# Reading a nanobody interface through its substitutions

The target is a formiminotransferase C-terminal subdomain domain-containing protein from Moorella.

Target sequence: MKALDYTLYLGTDDVRVAYHLARVLTQKGGGAISARGQEAGRQTAVVVHILDWQAFPLLRVLETVRVAARSFNVQVSRGVLGPAPREAILEVARQALLLDSLPVIAGPDPGESAIG

Starting nanobody, numbered sequentially along the chain: QVQLVESGGALVQPGGSLRLSCAASGFTDSTVVMSWYRQAPGKEREWVAAIDVSGDFTSYEDSVKGRFTISRDDARNTVYLQMNSLKPEDTAVYYCARLVDSGNGYTTYWGQGTQVTVSS

This is the structural model for those sequences.
């Protein structure tokens, strides 16, 4: 599965920042990203639909929003990630830890349990 | 080579006005945000104002709201900061910055700064 949902909440009550950040992501994504700004009660958020996480990975979405928000003196306060493939999460780790390849997750010994 | 050059800094009396300019050259990547920062002696650099690439959205630090106006002139590839009702606490080196989409992510470029001194 290539598509992911990722929402980033902002430390501002000015929704125009969220609209701007959504435009930045959508333009940067070149078809791999669809994003919108949103008010959620008294909070503002950037709602991101990553249509192809291999073309535009999760860490790049977070970094793009953080850097662009900082130009308006706004911080990202938290994120909510929808269901994601294992490899999409491992790619975040690969980039953050500066690895050449996807990390291997240690698990229980073979034969103890299998959860599909 | 990318370059940002500020100009217009001067010595002015309290209540005076200045207009700072920031001319850009050599940028081939997409600009996202243009902004001004300032740094007083012995203090951290602080954000002052920003304008998005469309020109529709501007934002200001609280202490300069109503006194400072950020604007841009795309034909001259220049961003401005109009500073009115200047106060001694506005004394600082003013830097322009440009957030650019560089393909691998975003890069902020900085100018060299221009000195603004507000003194009676």
């Amino acid at each position: 599965m290539k598509a992911l949902d990722y929402t980033l909440y902002l430390g501002t009550d000015d929704v125009r920042v969220a609209y701007h950040l959504a435009r930045v992501l959508t333009q940067k994504g070149g078809g791999a990203i669809s994003a919108r700004g949103q008010e959620a009660g008294r909070q503002t958020a950037v709602v991101v639909h990553i249509l192809d996480w291999q073309a535009f990975p999760l860490l790049r979405v977070l970094e793009t929003v953080r850097v662009a928000a900082r130009s308006f003196n706004v911080q990202v306060s938290r994120g909510v990630l929808g269901p994601a493939p294992r490899e999409a999460i491992l790619e975040v780790a690969r980039q953050a830890l500066l690895l050449d390849s996807l990390p291997v997750i240690a698990g229980p010994d073979p034969g103890e349990s299998a959860i599909g | 080579q990318v370059q940002l050059v500020e100009s217009g800094g001067a010595l002015v009396q309290p209540g005076g006005s200045l207009r700072l300019s920031c001319a850009a050259s050599g940028f081939t990547d997409s600009t996202v945000v243009m902004s001004w920062y300032r740094q007083a002696p012995g203090k951290e650099r602080e954000w002052v104002a920003a304008i998005d690439v469309s020109g529709d959205f501007t934002s200001y630090e609280d202490s300069v709201k109503g006194r400072f106006t950020i604007s841009r002139d795309d034909a001259r590839n220049t961003v401005y900061l109009q500073m009115n009702s200047l106060k001694p606490e506005d004394t600082a080196v003013y830097y322009c910055a440009r957030l650019v989409d560089s393909g691998n992510g975003y890069t902020t470029y900085w100018g060299q700064g221009t000195q603004v001194t507000v003194s009676s």

All structures and binding outcomes here are computed predictions, not measurements.

## L99F

Q: Would L99F leave binding to the target unaffected?

A: No, predicted binding drops sharply. In the binder's CDR3, Leu99 rests against target Val67 and Ala68. The variant cannot be placed reliably on the target, perhaps because a rigid ring is too bulky here. The starting design remains the baseline.

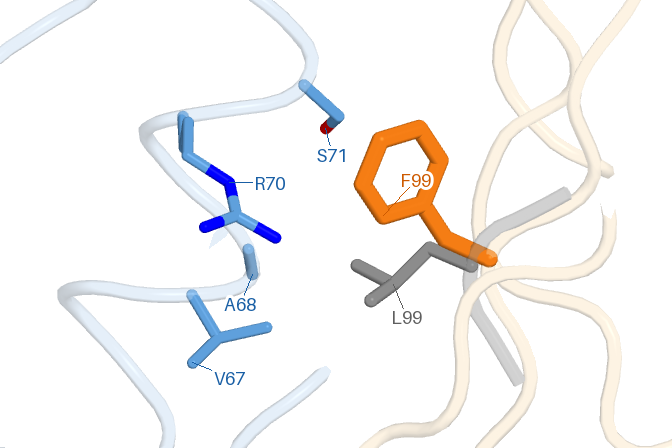
L99F beside target Val67, Ala68, Arg70 and Ser71, with the old side chain gray, the new one orange and target residues blue. Throughout, dashed lines are the polar contacts of just the one model drawn; the discussion ignores those that don't recur across predictions.

## S35R

Q: Which word describes the binding consequence of S35R?

A: Decline, and the predicted loss is large. Ser35 in CDR1 only grazes target Ser71. With arginine, no dependable binding arrangement emerges, which suggests little room for a long, charged side chain.

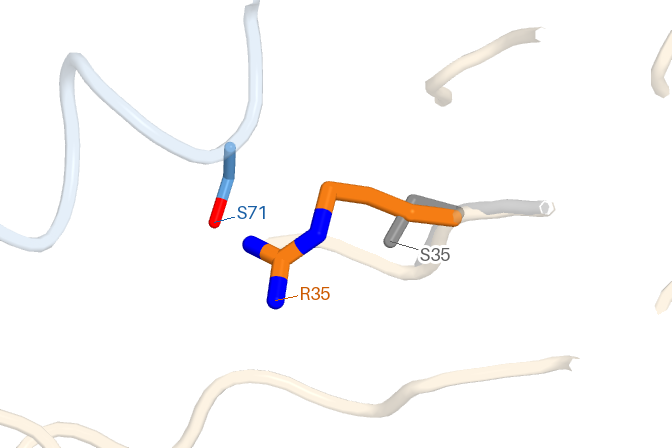
S35R laid onto the earlier design's pose, near target Ser71.

## D52F

Q: What is the binding outcome of D52F?

A: A large predicted improvement. Asp52 in CDR2 lies against target His20 and forms a salt bridge with Arg23. Phenylalanine gives up that bridge, keeps His20 and reaches target Leu21, Val24 and Phe72. Covering this mostly nonpolar patch with a ring appears to be worth more than the charge pair. This variant becomes the baseline.

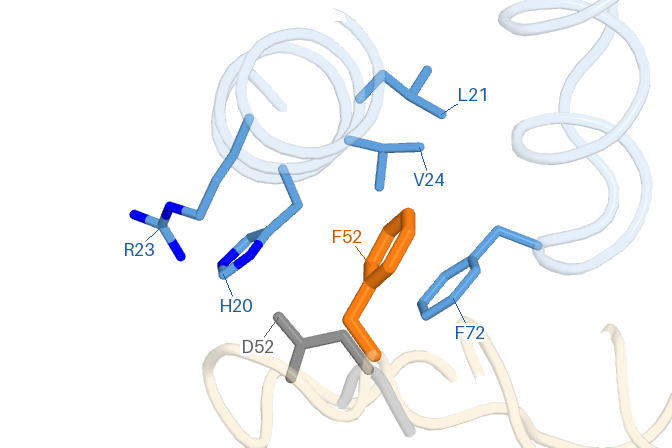
D52F among target His20, Leu21, Arg23, Val24 and Phe72.

## I51V+Y106F

Q: Does I51V+Y106F make this a better or a worse binder?

A: A better one, by prediction. Binder position 51 in CDR2 skims target Phe72 with either side chain. In CDR3, the baseline's Tyr106 meets target Thr64 and Val67, while Phe106 also meets Val24 and Lys28. The backbone of binder Gly105 gains a hydrogen bond to that lysine.

Dropping the hydroxyl may let the loop settle more snugly, but neither substitution is tested alone. Both join D52F in the baseline.

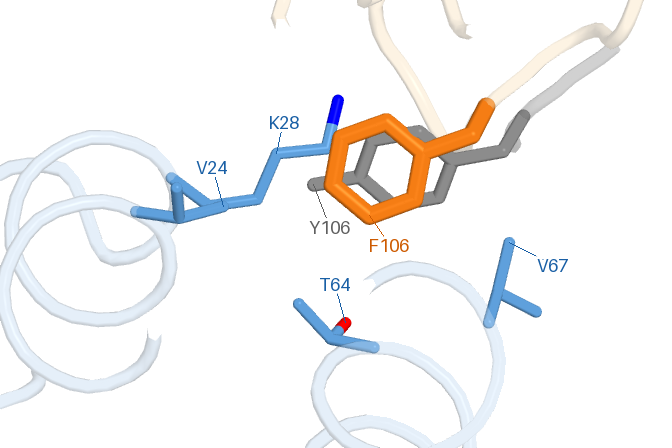
Y106F with target Val24, Lys28, Thr64 and Val67.

## T58V

Q: What does T58V do to affinity for the target?

A: Nothing meaningful; predicted affinity holds steady. Position 58 in CDR2 has only marginal contact with target Phe72 before and after, so trading a hydroxyl for a methyl probably changes little at the interface. The baseline keeps Thr58.

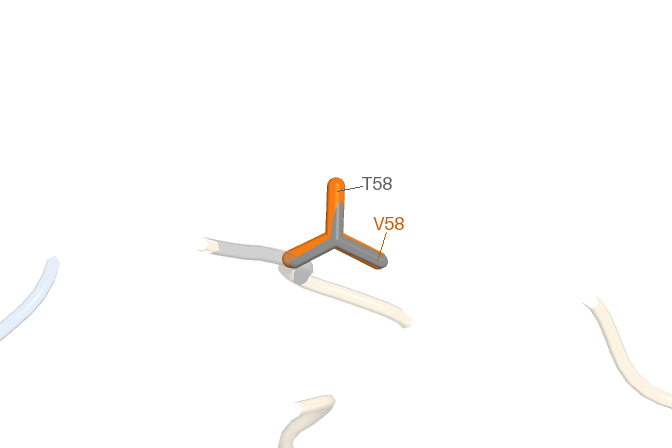
T58V, with no target residue close enough to be drawn.

## F52Y+G55A

Q: Is it true that F52Y+G55A would leave binding unchanged?

A: No, computed binding falls steeply. Binder Tyr52 retains target His20, Val24 and Phe72 but loses Leu21. Position 55, also in CDR2, brushes target His20 either way, and binder Phe57 gains contact with target Asp14. The hydroxyl may suit the nonpolar patch poorly, or alanine may strain a turn that needs glycine's flexibility.

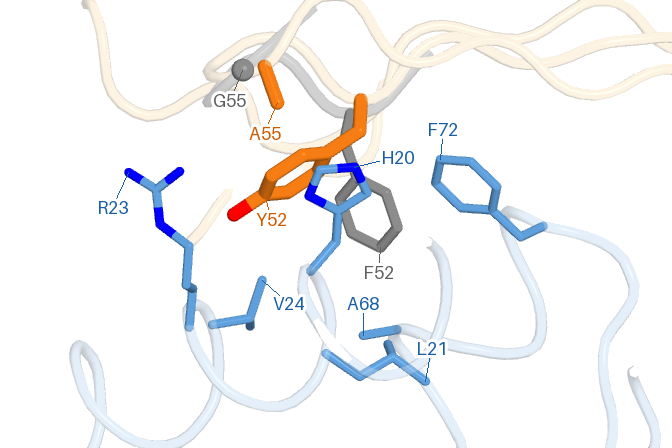
F52Y+G55A near target His20, Leu21, Val24 and Phe72.

## F52D

Q: How does binding respond to F52D?

A: Decline, according to the prediction. Restoring the binder's aspartate recovers the salt bridge to target Arg23 and keeps His20, but surrenders Leu21, Val24 and Phe72. Again, the charge pair seems an incomplete substitute for the ring.

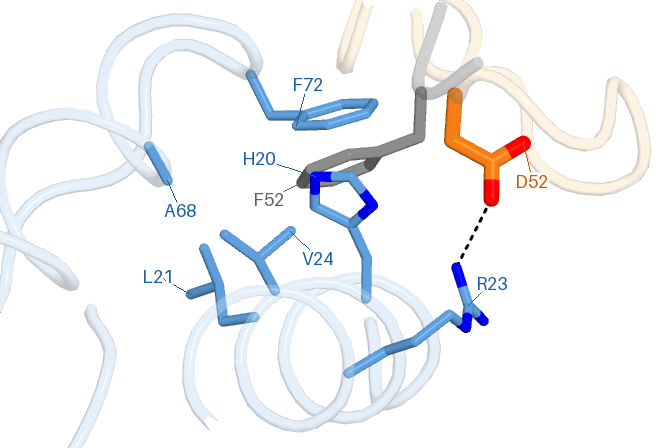
F52D with target His20, Leu21, Arg23, Val24 and Phe72.

## F52L+F57M

Q: What outcome does F52L+F57M have for binding?

A: A large predicted reduction. Binder Leu52 reaches target His20 and Phe72 but misses Leu21 and Val24. Nearby in CDR2, Met57 keeps target Arg16 and Val17 and adds Asp14, while losing His20 and Phe72. Binder Phe106 picks up target Ala68. Removing both CDR2 rings probably loosens the fit, though this pair cannot apportion the loss.

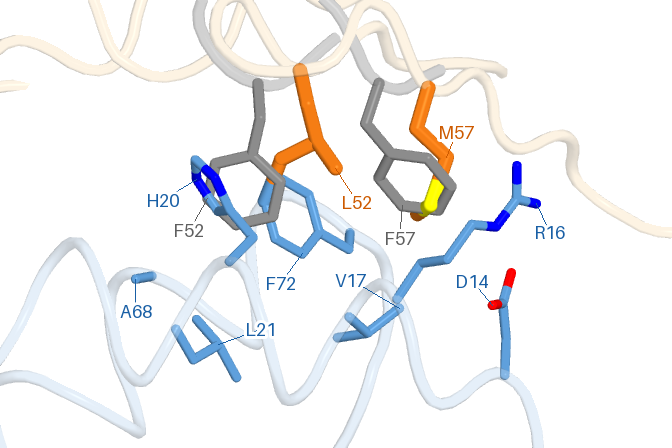
F52L+F57M near target Asp14, Arg16, Val17, His20, Leu21 and Phe72.

## F52V+N104E

Q: Would you judge F52V+N104E a better or a worse binder?

A: A far worse binder, as modelled. The short Val52 loses target Leu21 and Val24. In CDR3, Asn104 has a backbone hydrogen bond to target Arg60, whereas Glu104 only skirts Arg60 and Lys28 despite its complementary charge.

Binder Val32 and Ser59 also lose their contacts with target Val24 and Phe72, respectively. New hydrogen bonds, from binder Tyr37 to the target's Arg70 backbone and from the binder's Thr58 backbone to target Arg16, evidently do not compensate. Either substitution could be responsible.

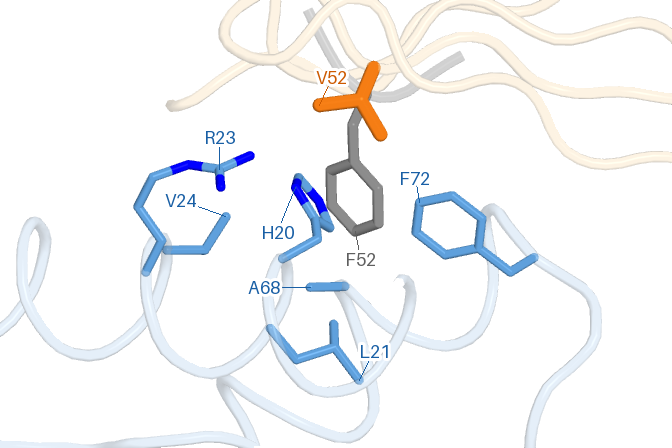
F52V beside target His20, Leu21, Val24 and Phe72.

## S35Q+F106T

Q: How does S35Q+F106T affect affinity?

A: It greatly lowers predicted affinity. Glutamine lengthens binder position 35 beside target Ser71, while threonine removes the CDR3 ring that covers target Val24, Lys28, Thr64 and Val67. Crowding and lost nonpolar contact are both plausible, but the modelled complex is too uncertain to show new contacts.

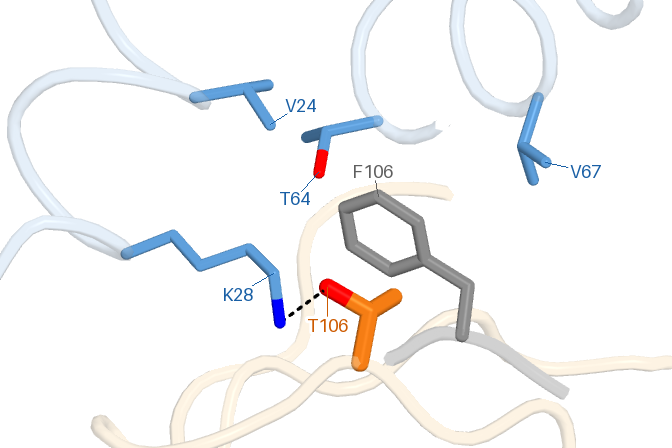
F106T with target Val24, Lys28, Thr64 and Val67.

## F52L

Q: Would binding stay the same with F52L alone?

A: No, it is predicted to drop heavily. Binder Leu52 keeps target His20 and Phe72 but loses Leu21 and Val24, and binder Ser59 no longer rests on Phe72. Leucine thus causes a large loss even without F57M. Being hydrophobic seems insufficient here without the ring's reach and flat shape.

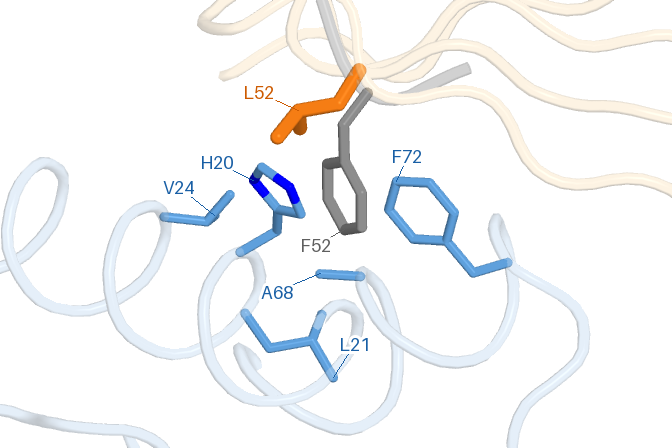
F52L among target His20, Leu21, Val24, Ala68 and Phe72.

## F52I+G105P

Q: What verdict sums up the binding effect of F52I+G105P?

A: Decline, computed to be severe. Binder Ile52 holds target His20 and Phe72 but falls short of Leu21 and Val24. In CDR3, Gly105's backbone hydrogen bond to target Lys28 disappears, and proline, which constrains the backbone, makes no lasting target contact. Both losses may contribute.

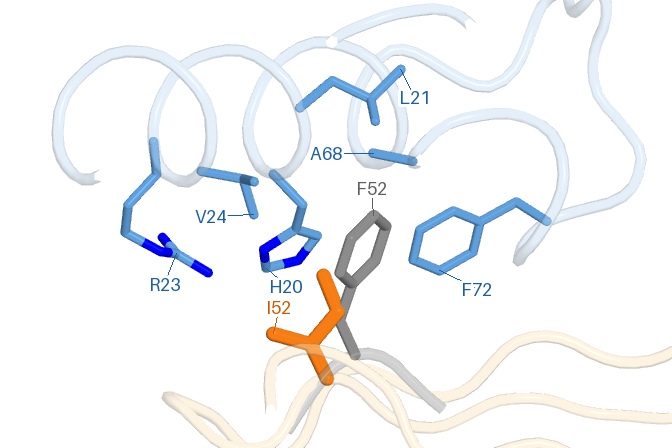
F52I near target His20, Leu21, Val24 and Phe72.

## S54G

Q: What is the result of S54G for binding?

A: A predicted reduction. Ser54 in CDR2 lightly contacts target His20, whereas Gly54 makes a backbone hydrogen bond to target Arg23. These contacts do not explain the loss, though glycine might leave the loop too flexible.

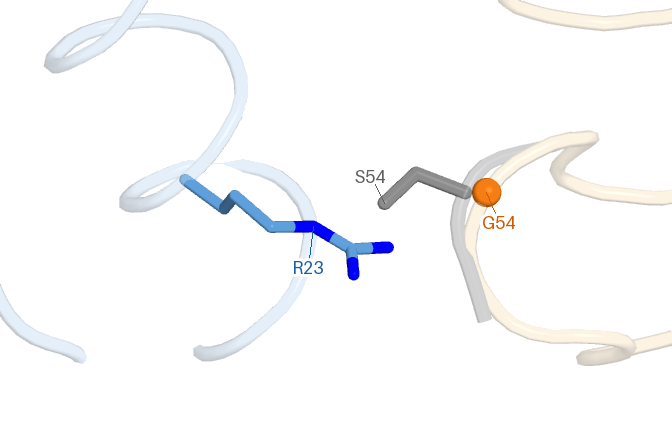
S54G beside target Arg23.

## V51P+T58L

Q: Is the nanobody a better or a worse binder with V51P+T58L?

A: Much worse, the prediction says. Both CDR2 positions sit at the fringe of target Phe72 in the baseline, and the variant has no trustworthy placement. Proline removes a backbone hydrogen bond donor and could distort the strand leading to binder Phe52, but a role for Leu58 cannot be excluded.

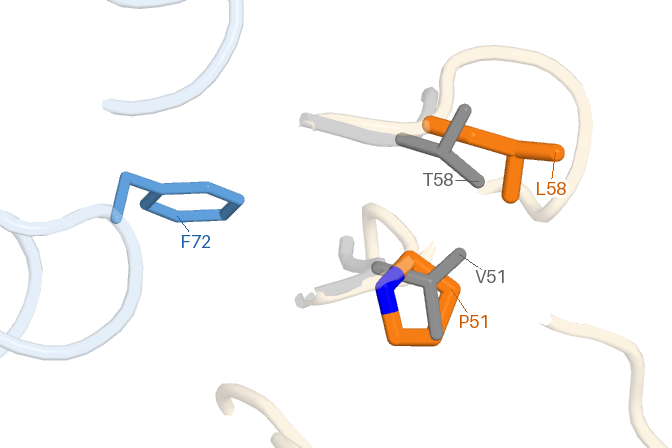
V51P+T58L near target Phe72.

## S54A

Q: What happens to affinity with S54A?

A: Expected affinity stays about level. Binder Ala54 makes a backbone hydrogen bond to target His20, which serine only grazes. The hydroxyl therefore looks dispensable, which fits the idea that glycine's drawback is flexibility. The baseline keeps Ser54.

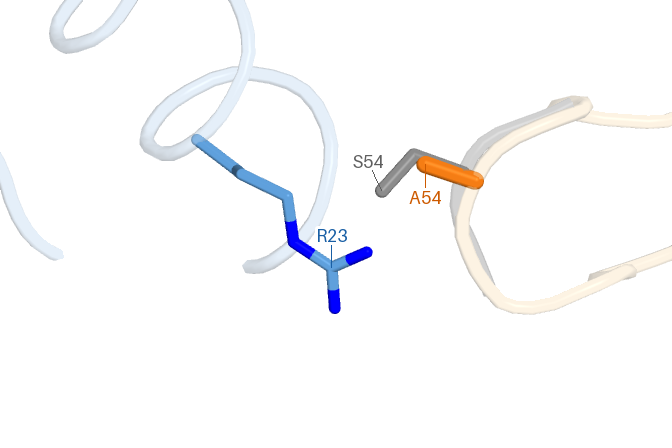
S54A beside target Arg23.

## V32I+F52D

Q: Is binding indifferent to V32I+F52D?

A: No, modelled binding weakens. Val32 in CDR1 sits against target Val24, yet the larger isoleucine only brushes Val24 and His20. Binder Asp52 hydrogen-bonds to target His20 and pairs with Arg23, but lacks the ring's wider contacts. F52D alone also loses ground, so the effect of V32I is unclear.

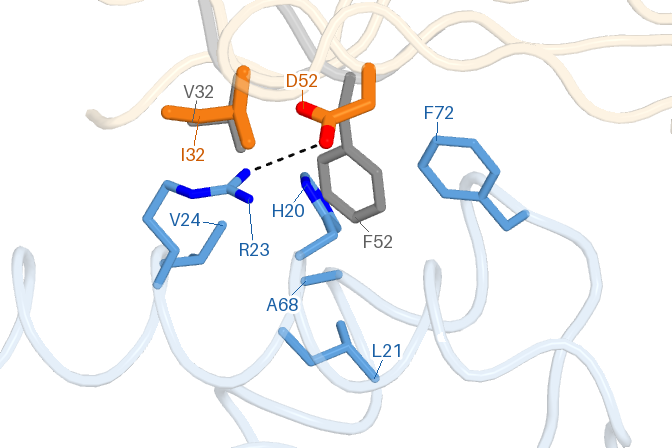
V32I+F52D with target His20, Leu21, Arg23, Val24 and Phe72.

## L99Y

Q: Which verdict captures what L99Y does to binding?

A: Decline, by a wide predicted margin. The baseline's Leu99 nestles against target Ala68, whereas Tyr99 lies against target Ser71 instead. Together with L99F, this suggests a space that fits leucine but accommodates aromatic rings poorly.

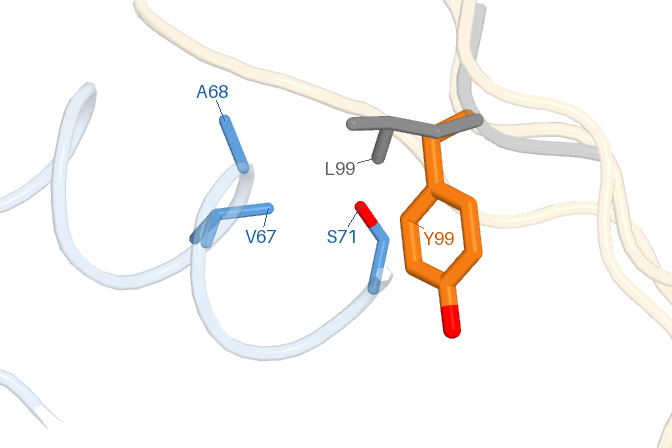
L99Y near target Val67, Ala68 and Ser71.

## V33F

Q: How does binding fare with V33F?

A: It suffers a large predicted reduction. In CDR1, Phe33 keeps valine's contacts with target Ser71 and Phe72 and adds Ala68, but binder Phe52 loses target Leu21. The added ring may nudge Phe52 out of place, so that a new contact comes at the cost of a more useful one.

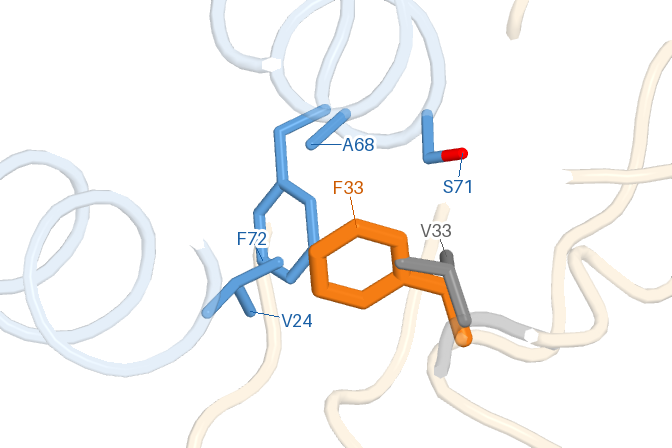
V33F among target Val24, Ala68, Ser71 and Phe72.

## The final design and what this target wants

The best design overall is I51V+D52F+Y106F, predicted to bind far better than the start, with a confidently modelled interface.

Final sequence: QVQLVESGGALVQPGGSLRLSCAASGFTDSTVVMSWYRQAPGKEREWVAAVFVSGDFTSYEDSVKGRFTISRDDARNTVYLQMNSLKPEDTAVYYCARLVDSGNGFTTYWGQGTQVTVSS

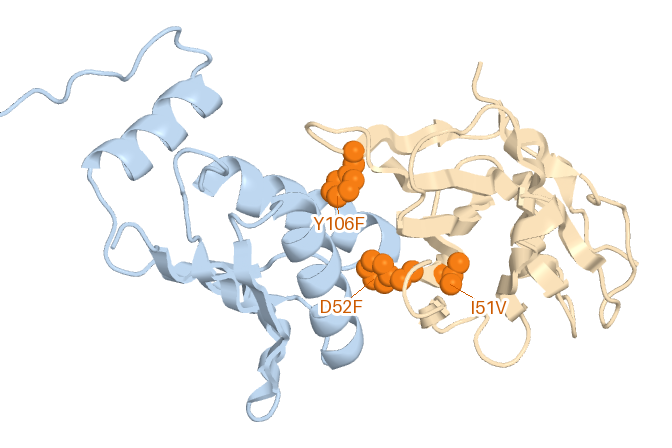
The whole final complex, with the target pale blue, the binder pale orange and the side chains of I51V+D52F+Y106F as orange spheres.

The predictions favor closely fitted nonpolar side chains on this largely helical surface. The clearest preference is phenylalanine at binder position 52, spanning target His20, Leu21, Val24 and Phe72. Binder Phe57 extends that cover to target Arg16 and Val17, and binder Phe106 lies across target Val24, Lys28, Thor64 and Val67, although positions 57 and 106 are tested only in paired substitutions. At binder positions 33 and 99, the smaller valine and leucine are preferred to rings.

Polar contacts surround this core. Binder Asp101 forms a salt bridge with target Lys28, the backbone of binder residues 103 to 105 hydrogen-bonds to target Lys28 and Arg60, and the binder's framework Trp47 bonds to the backbone of target Ser71. Their individual contributions are untested.

Alanine at binder position 54 and valine at 58 are tolerated without predicted benefit. The predictions disfavor replacing Phe52, adding aromatic bulk at 33 or 99, and placing arginine at 35 or glycine at 54. Proline at 51 or 105 also warrants caution, though that evidence comes only from paired substitutions.